Side-chain replacements in a nanobody against a bacterial ABM domain-containing protein

The starting design was a nanobody (VHH) of 118 residues, modelled against helices and neighbouring loops of a bacterial ABM domain-containing protein. All structures and effects on binding described here were computed, not measured.

Target sequence: MKPITMIVINWVKPGCEVEYRRWAEPVLDAMRHEPTFISTILHQDDEDSTRFMLYETWADRNDFFDIQMKKSYRLEYERILPGLLRAPREITFFEALRADFNFYT

Starting nanobody sequence: QWQLVESGGGLVQAGGSLRLSCTASGFTFGLYEFGWYRQTAGNEREWVAFINFVDGTGYADSVKGRFTISRDNAKNTVYLQMNSLKPEDTAVYYCAAKPGRNISKIHWGQGTPVTVSS

A model of the two together, with the target as the first chain:
Amino acid sequence: MKPITMIVINWVKPGCEVEYRRWAEPVLDAMRHEPTFISTILHQDDEDSTRFMLYETWADRNDFFDIQMKKSYRLEYERILPGLLRAPREITFFEALRADFNFYT
Amino acid sequence: QWQLVESGGGLVQAGGSLRLSCTASGFTFGLYEFGWYRQTAGNEREWVAFINFVDGTGYADSVKGRFTISRDNAKNTVYLQMNSLKPEDTAVYYCAAKPGRNISKIHWGQGTPVTVSS
Repeated sequence: MKPITMIVINWVKPGCEVEYRRWAEPVLDAMRHEPTFISTILHQDDEDSTRFMLYETWADRNDFFDIQMKKSYRLEYERILPGLLRAPREITFFEALRADFNFYT
Repeated sequence: QWQLVESGGGLVQAGGSLRLSCTASGFTFGLYEFGWYRQTAGNEREWVAFINFVDGTGYADSVKGRFTISRDNAKNTVYLQMNSLKPEDTAVYYCAAKPGRNISKIHWGQGTPVTVSS
């Protein structure tokens, strides 16, 4: 099992921010229950409300590309997403070397 | 090993149409996302159109409604149908492939020139 971390940048068209979240958040809600899911954080840029960033990690690189990207709950989101963007989605892949979390509430 | 070969460029009058083709080889077909970009002398490549692995499409505002991206997985080919062409569409057009595994780098074709005359 080889983990994968990614930074995903979505350059949303002005005025499509709410629609983007409406399509994206149900996918996030579903994927967090997958056996290989580790984490995701959805960010909105402080200076550009149309720029969104997902910081996400999965336990198994092959599972992510072969299974997770093909999950039925993702398909409509993936079909709609390019029409909401003003540029192609950017994805950069990383290997996680260390993770530290604090879950105070 | 992998290649992207564009064709279909040429000279056309304003208001005319062209269909660009991009044939991919050496790729595991269906796992790749494809785009068209264009470049004029002295400028960075400009995104034109994108098609993802489930045939979702996106377009730059300057071409939306005039250009259509599509793919034929049986022929390993991506198309750009360009209608209502304007002189401002004159550029070298590049096909790009973005693999979904192990590679973050865009793979580029050699480009096909398009000239739109008034």

Residues are numbered sequentially along each chain, not by an antibody scheme. In the binder's CDR2, Phe50 rested on target Pro82 and Pro88, Phe53 on Met69 and Glu78, and Val54 on Glu78 and Arg79, while Asn52 hydrogen-bonded to the backbone of Glu78. In CDR3, Arg101 lay against target Phe65, with a hydrogen bond to Asn62 and a salt bridge to Asp66. Glu33 of CDR1 paired with target Arg89 but also sat near the like-charged Glu78. From the framework, Trp47 covered target Arg86, Ala87 and Pro88, and Asp61 formed a salt bridge with target Lys13, which also had binder Lys64 nearby.

The first variant, T57P in CDR2, was expected to reduce affinity. Binder Thr57 had grazed target Arg79, Pro82 and Gly83, and proline kept only the light contact with Pro82 and Gly83. So small a difference explained little, though proline also restricts the backbone and removes its amide hydrogen, which may not have suited this loop.

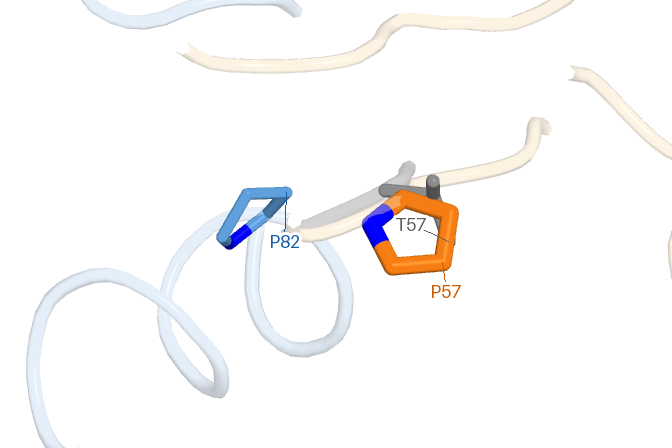
T57P beside target Pro82, with the old side chain in gray, the new one in orange and the target in blue. These views use one predicted model apiece and draw its polar contacts as dashes; a bond that most other predictions lack is treated as absent in the text.

Made on the same starting design, T57W/R101N was expected to reduce affinity sharply. The complex could not be modelled reliably, so the new contacts were unknown. Asparagine lacks the charge and reach with which binder Arg101 had engaged target Asp66, and tryptophan is much bulkier than threonine. Either replacement could have been responsible.

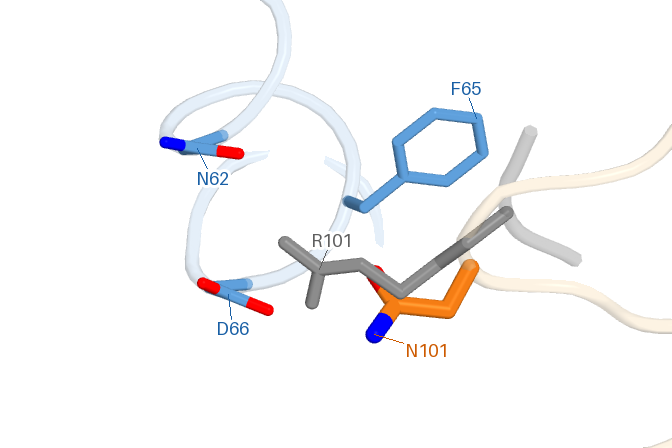
R101N with target Asn62, Phe65 and Asp66.

L31Q/G56L brought a large predicted reduction in affinity. Binder Leu31 in CDR1 had only brushed target Lys70, while Gly56 in CDR2 had lain lightly against target Glu78, Arg79 and Pro82. No dependable binding geometry emerged. A glycine so near the target may leave little room for a side chain, but this pair did not separate the two effects.

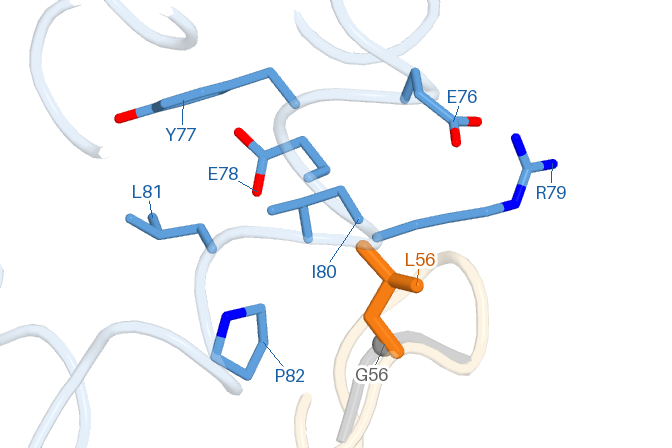
G56L laid onto the earlier design's pose, alongside target residues Glu76 through Pro82.

With N52Y in CDR2, affinity was expected to be greatly reduced. The small amide of binder Asn52 had hydrogen-bonded to the backbone of target Glu78, and the variant could not be placed with confidence. Tyrosine carries its polar group at the far end of a ring, so it probably could neither reproduce that bond nor fit the same space.

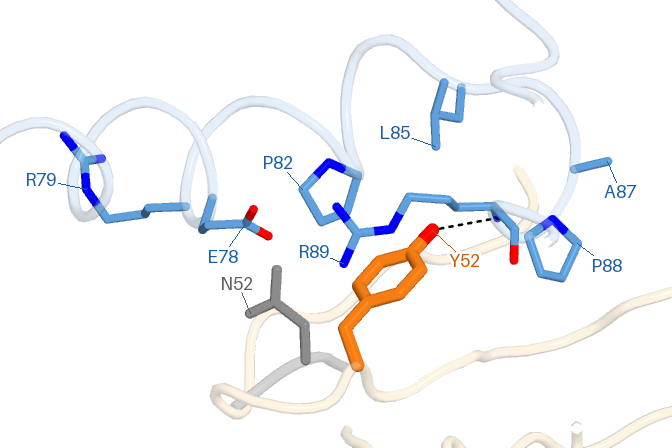
N52Y among target residues including Glu78, Pro82, Pro88 and Arg89.

N102T in CDR3 was expected to leave affinity about unchanged, and the starting design remained the best so far. Binder Asn102 had skimmed target Arg61, whereas threonine made no lasting contact. Next door, binder Arg101 lost its hydrogen bond to target Asn62 and its salt bridge to Asp66. The contacts did not explain why those losses carried no apparent cost.

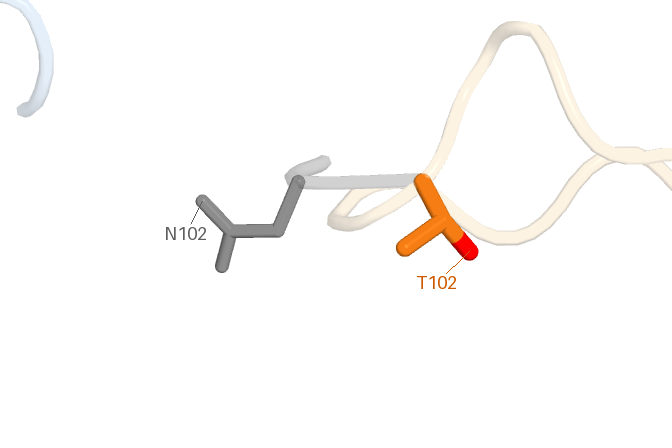
N102T with the old binder laid onto the new pose and no target residue near enough to draw.

G100L, also in CDR3, was expected to enhance affinity greatly. Binder Gly100 had made faint contact with target Phe65, and leucine extended this, still lightly, to Met69 and Phe93. These side chains are all nonpolar, so leucine plausibly helped by covering a hydrophobic patch that glycine left open. Elsewhere, binder Glu33 lost both its salt bridge with target Arg89 and its unfavorable closeness to Glu78. This variant became the best design so far, and Leu100 was carried forward.

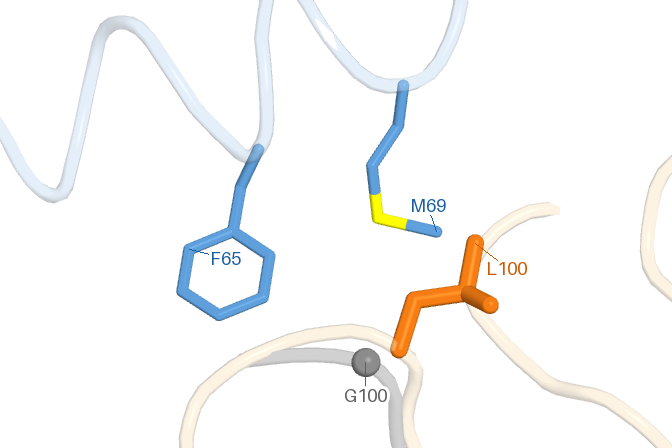
G100L with target Phe65 and Met69.

On that new background, V54A/R101S was predicted to reduce affinity severely. Where binder Val54 had packed against target Glu78 and Arg79, alanine only grazed them and Leu75. Ser101 still met target Phe65 but made no bond to Asn62 or Asp66. Both shorter side chains gave up contacts, so the loss could not be assigned to either alone.

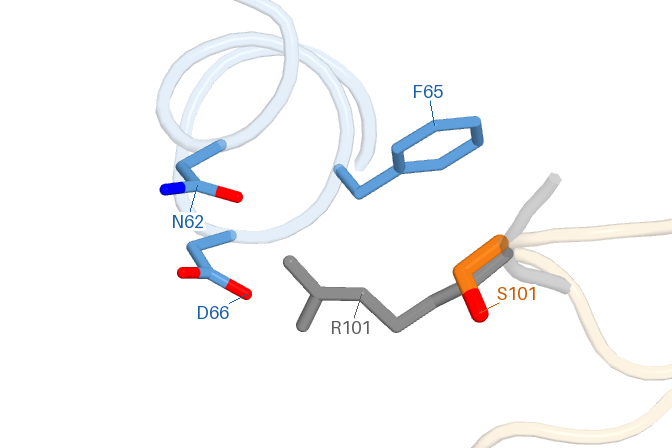
R101S beside target Asn62, Phe65 and Asp66.

The single replacement R101H was expected to reduce affinity. Histidine preserved the packing against target Phe65 but lost the hydrogen bond to Asn62 and the salt bridge to Asp66. Being shorter than arginine and mostly uncharged at neutral pH, it was probably a poorer partner for the aspartate. The salt bridge between binder Glu33 and target Arg89 returned without making up the difference.

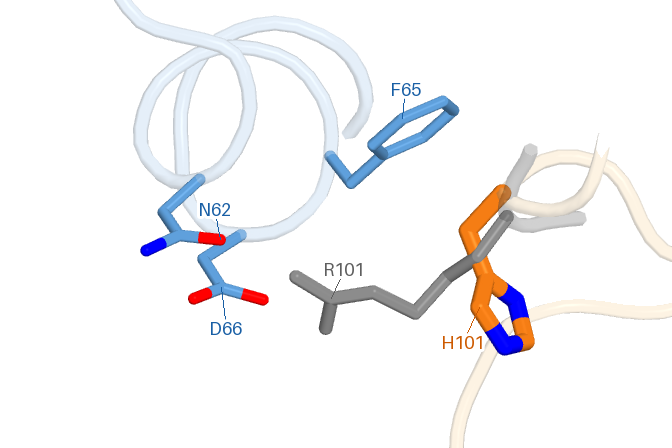
R101H with target Asn62, Phe65 and Asp66.

For G56H/R101I, the expected reduction in affinity was large. The variant had no trustworthy pose from which to read contacts. Histidine may have crowded the target around Glu78, Arg79 and Pro82, where binder Gly56 had sat, and isoleucine could not supply the polar bonds of Arg101. Their separate shares were unknown.

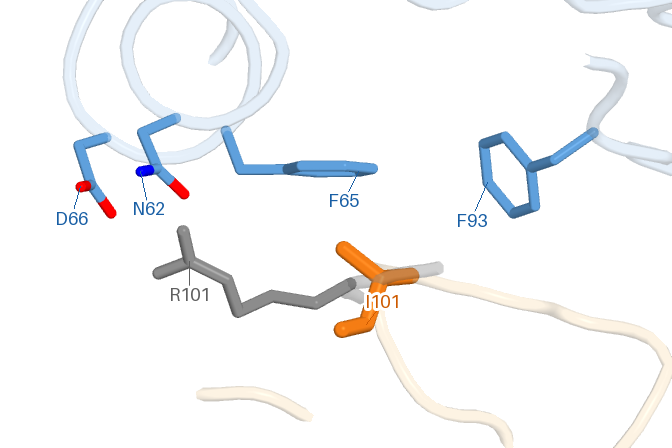
R101I laid onto the earlier design's pose, near target Asn62, Phe65, Asp66 and Phe93.

F53M in CDR2 reduced the predicted affinity. The ring of binder Phe53 had rested on target Met69 and Glu78, but methionine held no steady contact with the target. Hydrophobic character alone seemed insufficient here, perhaps because a flat, rigid ring offers a surface that a flexible chain does not. Binder Glu33 again regained its salt bridge with target Arg89.

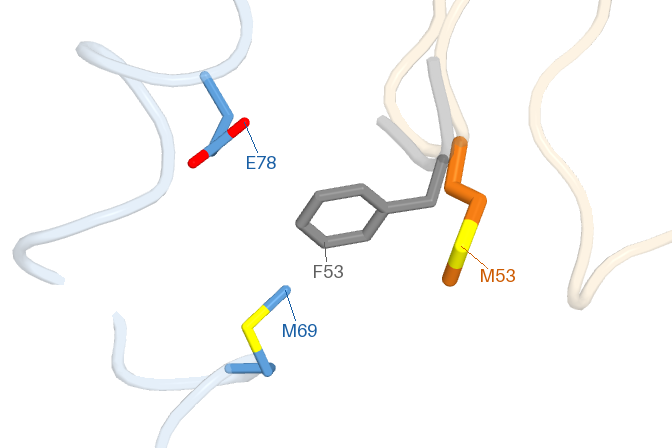
F53M with target Met69 and Glu78.

R101L was expected to reduce affinity relative to the best design so far. Leucine lay against target Phe65, as histidine and serine had, but offered nothing to Asn62 or Asp66. Together these variants suggested that contact with the ring was easy to keep, and that arginine's advantage lay in its long reach and charged tip. The neutral result of N102T nevertheless cautioned against crediting any particular bond.

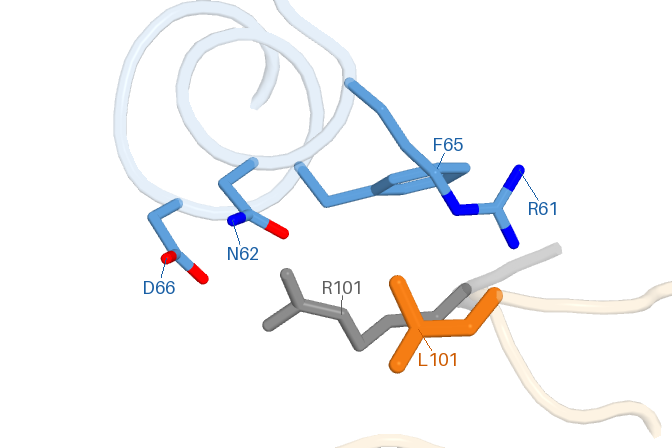
R101L among target Arg61, Asn62, Phe65 and Asp66.

N102K made essentially no difference to the expected affinity and was not kept. In the design carrying Leu100, binder Asn102 had hydrogen-bonded to target Arg61, whereas lysine merely brushed Arg61 and Phe93. Binder Arg101 also lost its hydrogen bond to target Asn62, while binder Asn52 gained packing against target Pro82. These shifts may have balanced out, or each may have mattered little.

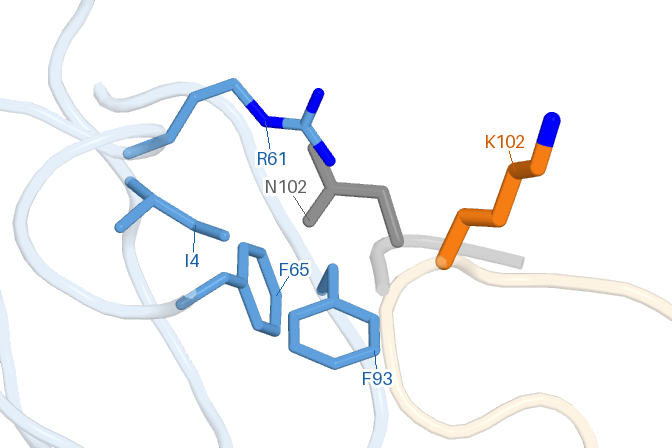
N102K with target Ile4, Arg61, Phe65 and Phe93.

The pair V54E/N102V was expected to reduce affinity strongly. Binder Glu54 packed against target Leu75 and Glu78, giving up valine's contact with Arg79. Val102 lost the hydrogen bond to target Arg61 and only skimmed Phe93, and binder Glu33 paired with target Arg89 once more. Placing a carboxylate beside target Glu78 was a plausible cause, especially as position 102 had tolerated other residues, but neither replacement was tested alone.

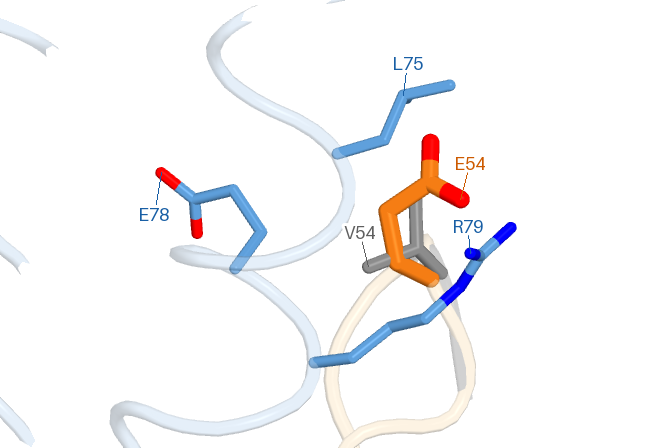
V54E beside target Leu75, Glu78 and Arg79.

G56L, this time by itself, caused a steep reduction in predicted affinity. In place of glycine's light contacts with target Glu78, Arg79 and Pro82, there was again no reliable pose. Leucine at binder position 56 was therefore enough to disrupt the model without L31Q. Every variant with a larger residue here had behaved this way, suggesting either a tight space or a backbone shape that needed glycine.

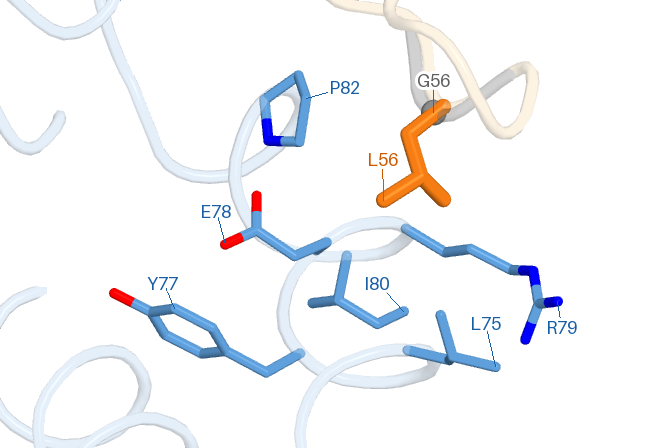
G56L laid onto the earlier design's pose, with target residues including Leu75, Glu78, Arg79 and Pro82.

F53Y was expected to enhance affinity. Tyrosine kept the ring's packing against target Met69 and Glu78 and added a hydrogen bond to the backbone of Met69. Unlike methionine, it preserved the aromatic shape, and the benefit probably came from its hydroxyl finding a partner within reach. The variant, now carrying Tyr53 and Leu100, became the best design so far.

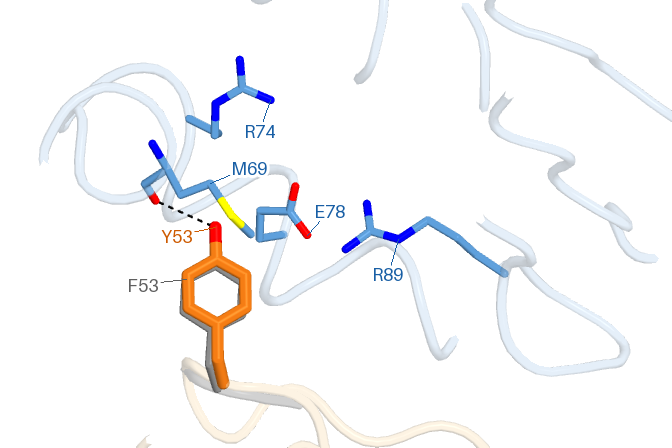
F53Y with target Met69, Arg74, Glu78 and Arg89.

Adding F29G/K98R enhanced the predicted affinity, and both replacements were carried forward. Binder position 29 in CDR1 had no steady target contact before or after. In CDR3, Lys98 had only grazed target Arg89, while Arg98 hydrogen-bonded to its backbone, perhaps helped by arginine's longer reach. Binder Arg101 also came close to the like-charged target Arg61. The new bond offered a reasonable explanation, but an indirect effect of Gly29 on loop shape could not be excluded.

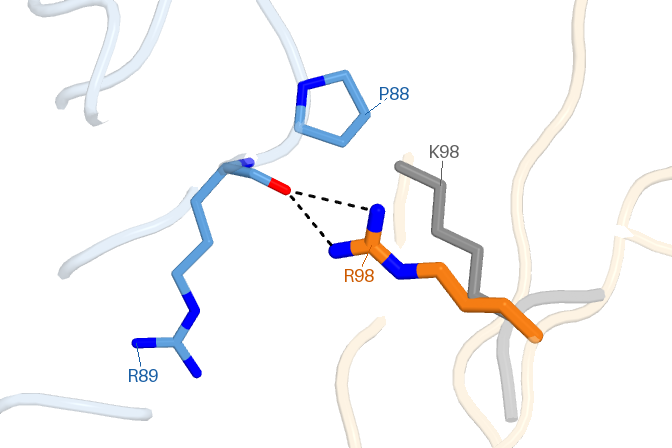
K98R beside target Pro88 and Arg89.

V54H was expected to reduce affinity and was set aside. Histidine packed against target Leu75 and Glu78 instead of Glu78 and Arg79, and the salt bridge from binder Glu33 to target Arg89 reappeared. Alanine and glutamate had also given up packing against Arg79, so the compact, branched valine seemed the best fit among the residues tried.

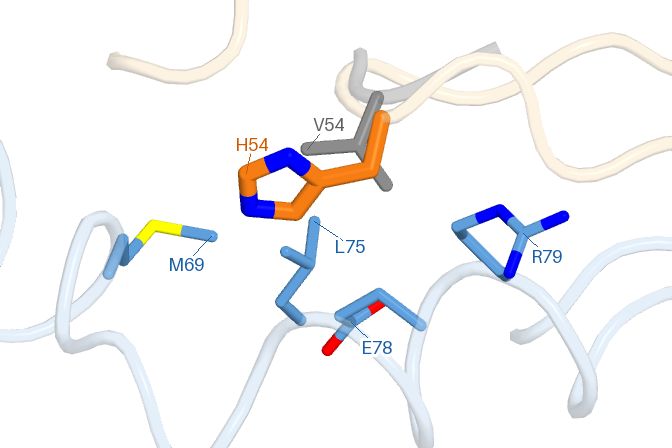
V54H with target Met69, Leu75, Glu78 and Arg79.

The best design overall was F29G/F53Y/K98R/G100L. Its interface was modelled with confidence, and its replacements together were expected to enhance affinity greatly over the start.

Final nanobody sequence: QWQLVESGGGLVQAGGSLRLSCTASGFTGGLYEFGWYRQTAGNEREWVAFINYVDGTGYADSVKGRFTISRDNAKNTVYLQMNSLKPEDTAVYYCAARPLRNISKIHWGQGTPVTVSS

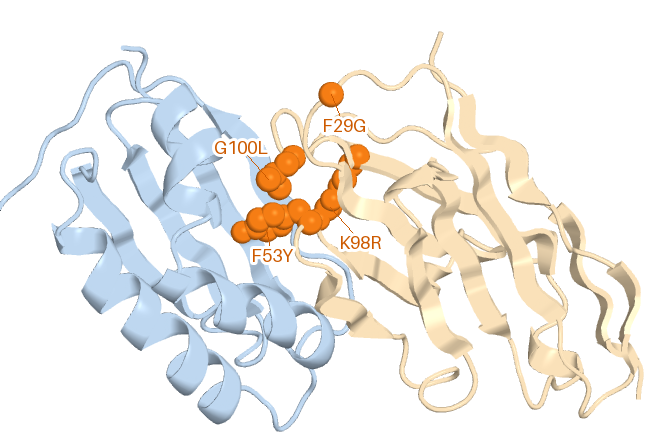
The whole final complex, with the target in pale blue, the binder in pale orange and the side chains that differ from the start as orange spheres.

The predictions favored a binder that covered this target's nonpolar surfaces and hydrogen-bonded to its exposed backbone. In CDR3, that meant hydrophobic side chains, with Leu100 against target Met69 and Ile103 against Ile91 and Phe93. It also meant a long, positive Arg101 spanning target Asn62, Phe65 and Asp66. Arg98 reached the backbone of target Arg89, though its benefit was seen only together with Gly29. In CDR2, the preferred residues were a small polar Asn52 at the backbone of target Glu78, an aromatic Tyr53 bonded to the backbone of Met69, a compact Val54 and a glycine at 56. Binder Trp47 and Phe50 on the target's proline-containing surface, and Tyr59 and Asp61 at target Lys13, supported the interface but were never varied.

The predictions disfavored bulky residues at binder positions 52 and 56, proline at 57, loss of the ring at 53, histidine and possibly a negative charge at 54, and every tested substitute for Arg101. Position 102 accepted threonine or lysine without gain. The salt bridge from binder Glu33 to target Arg89 appeared dispensable, since it was absent from the best design and present in several with lower predicted affinity.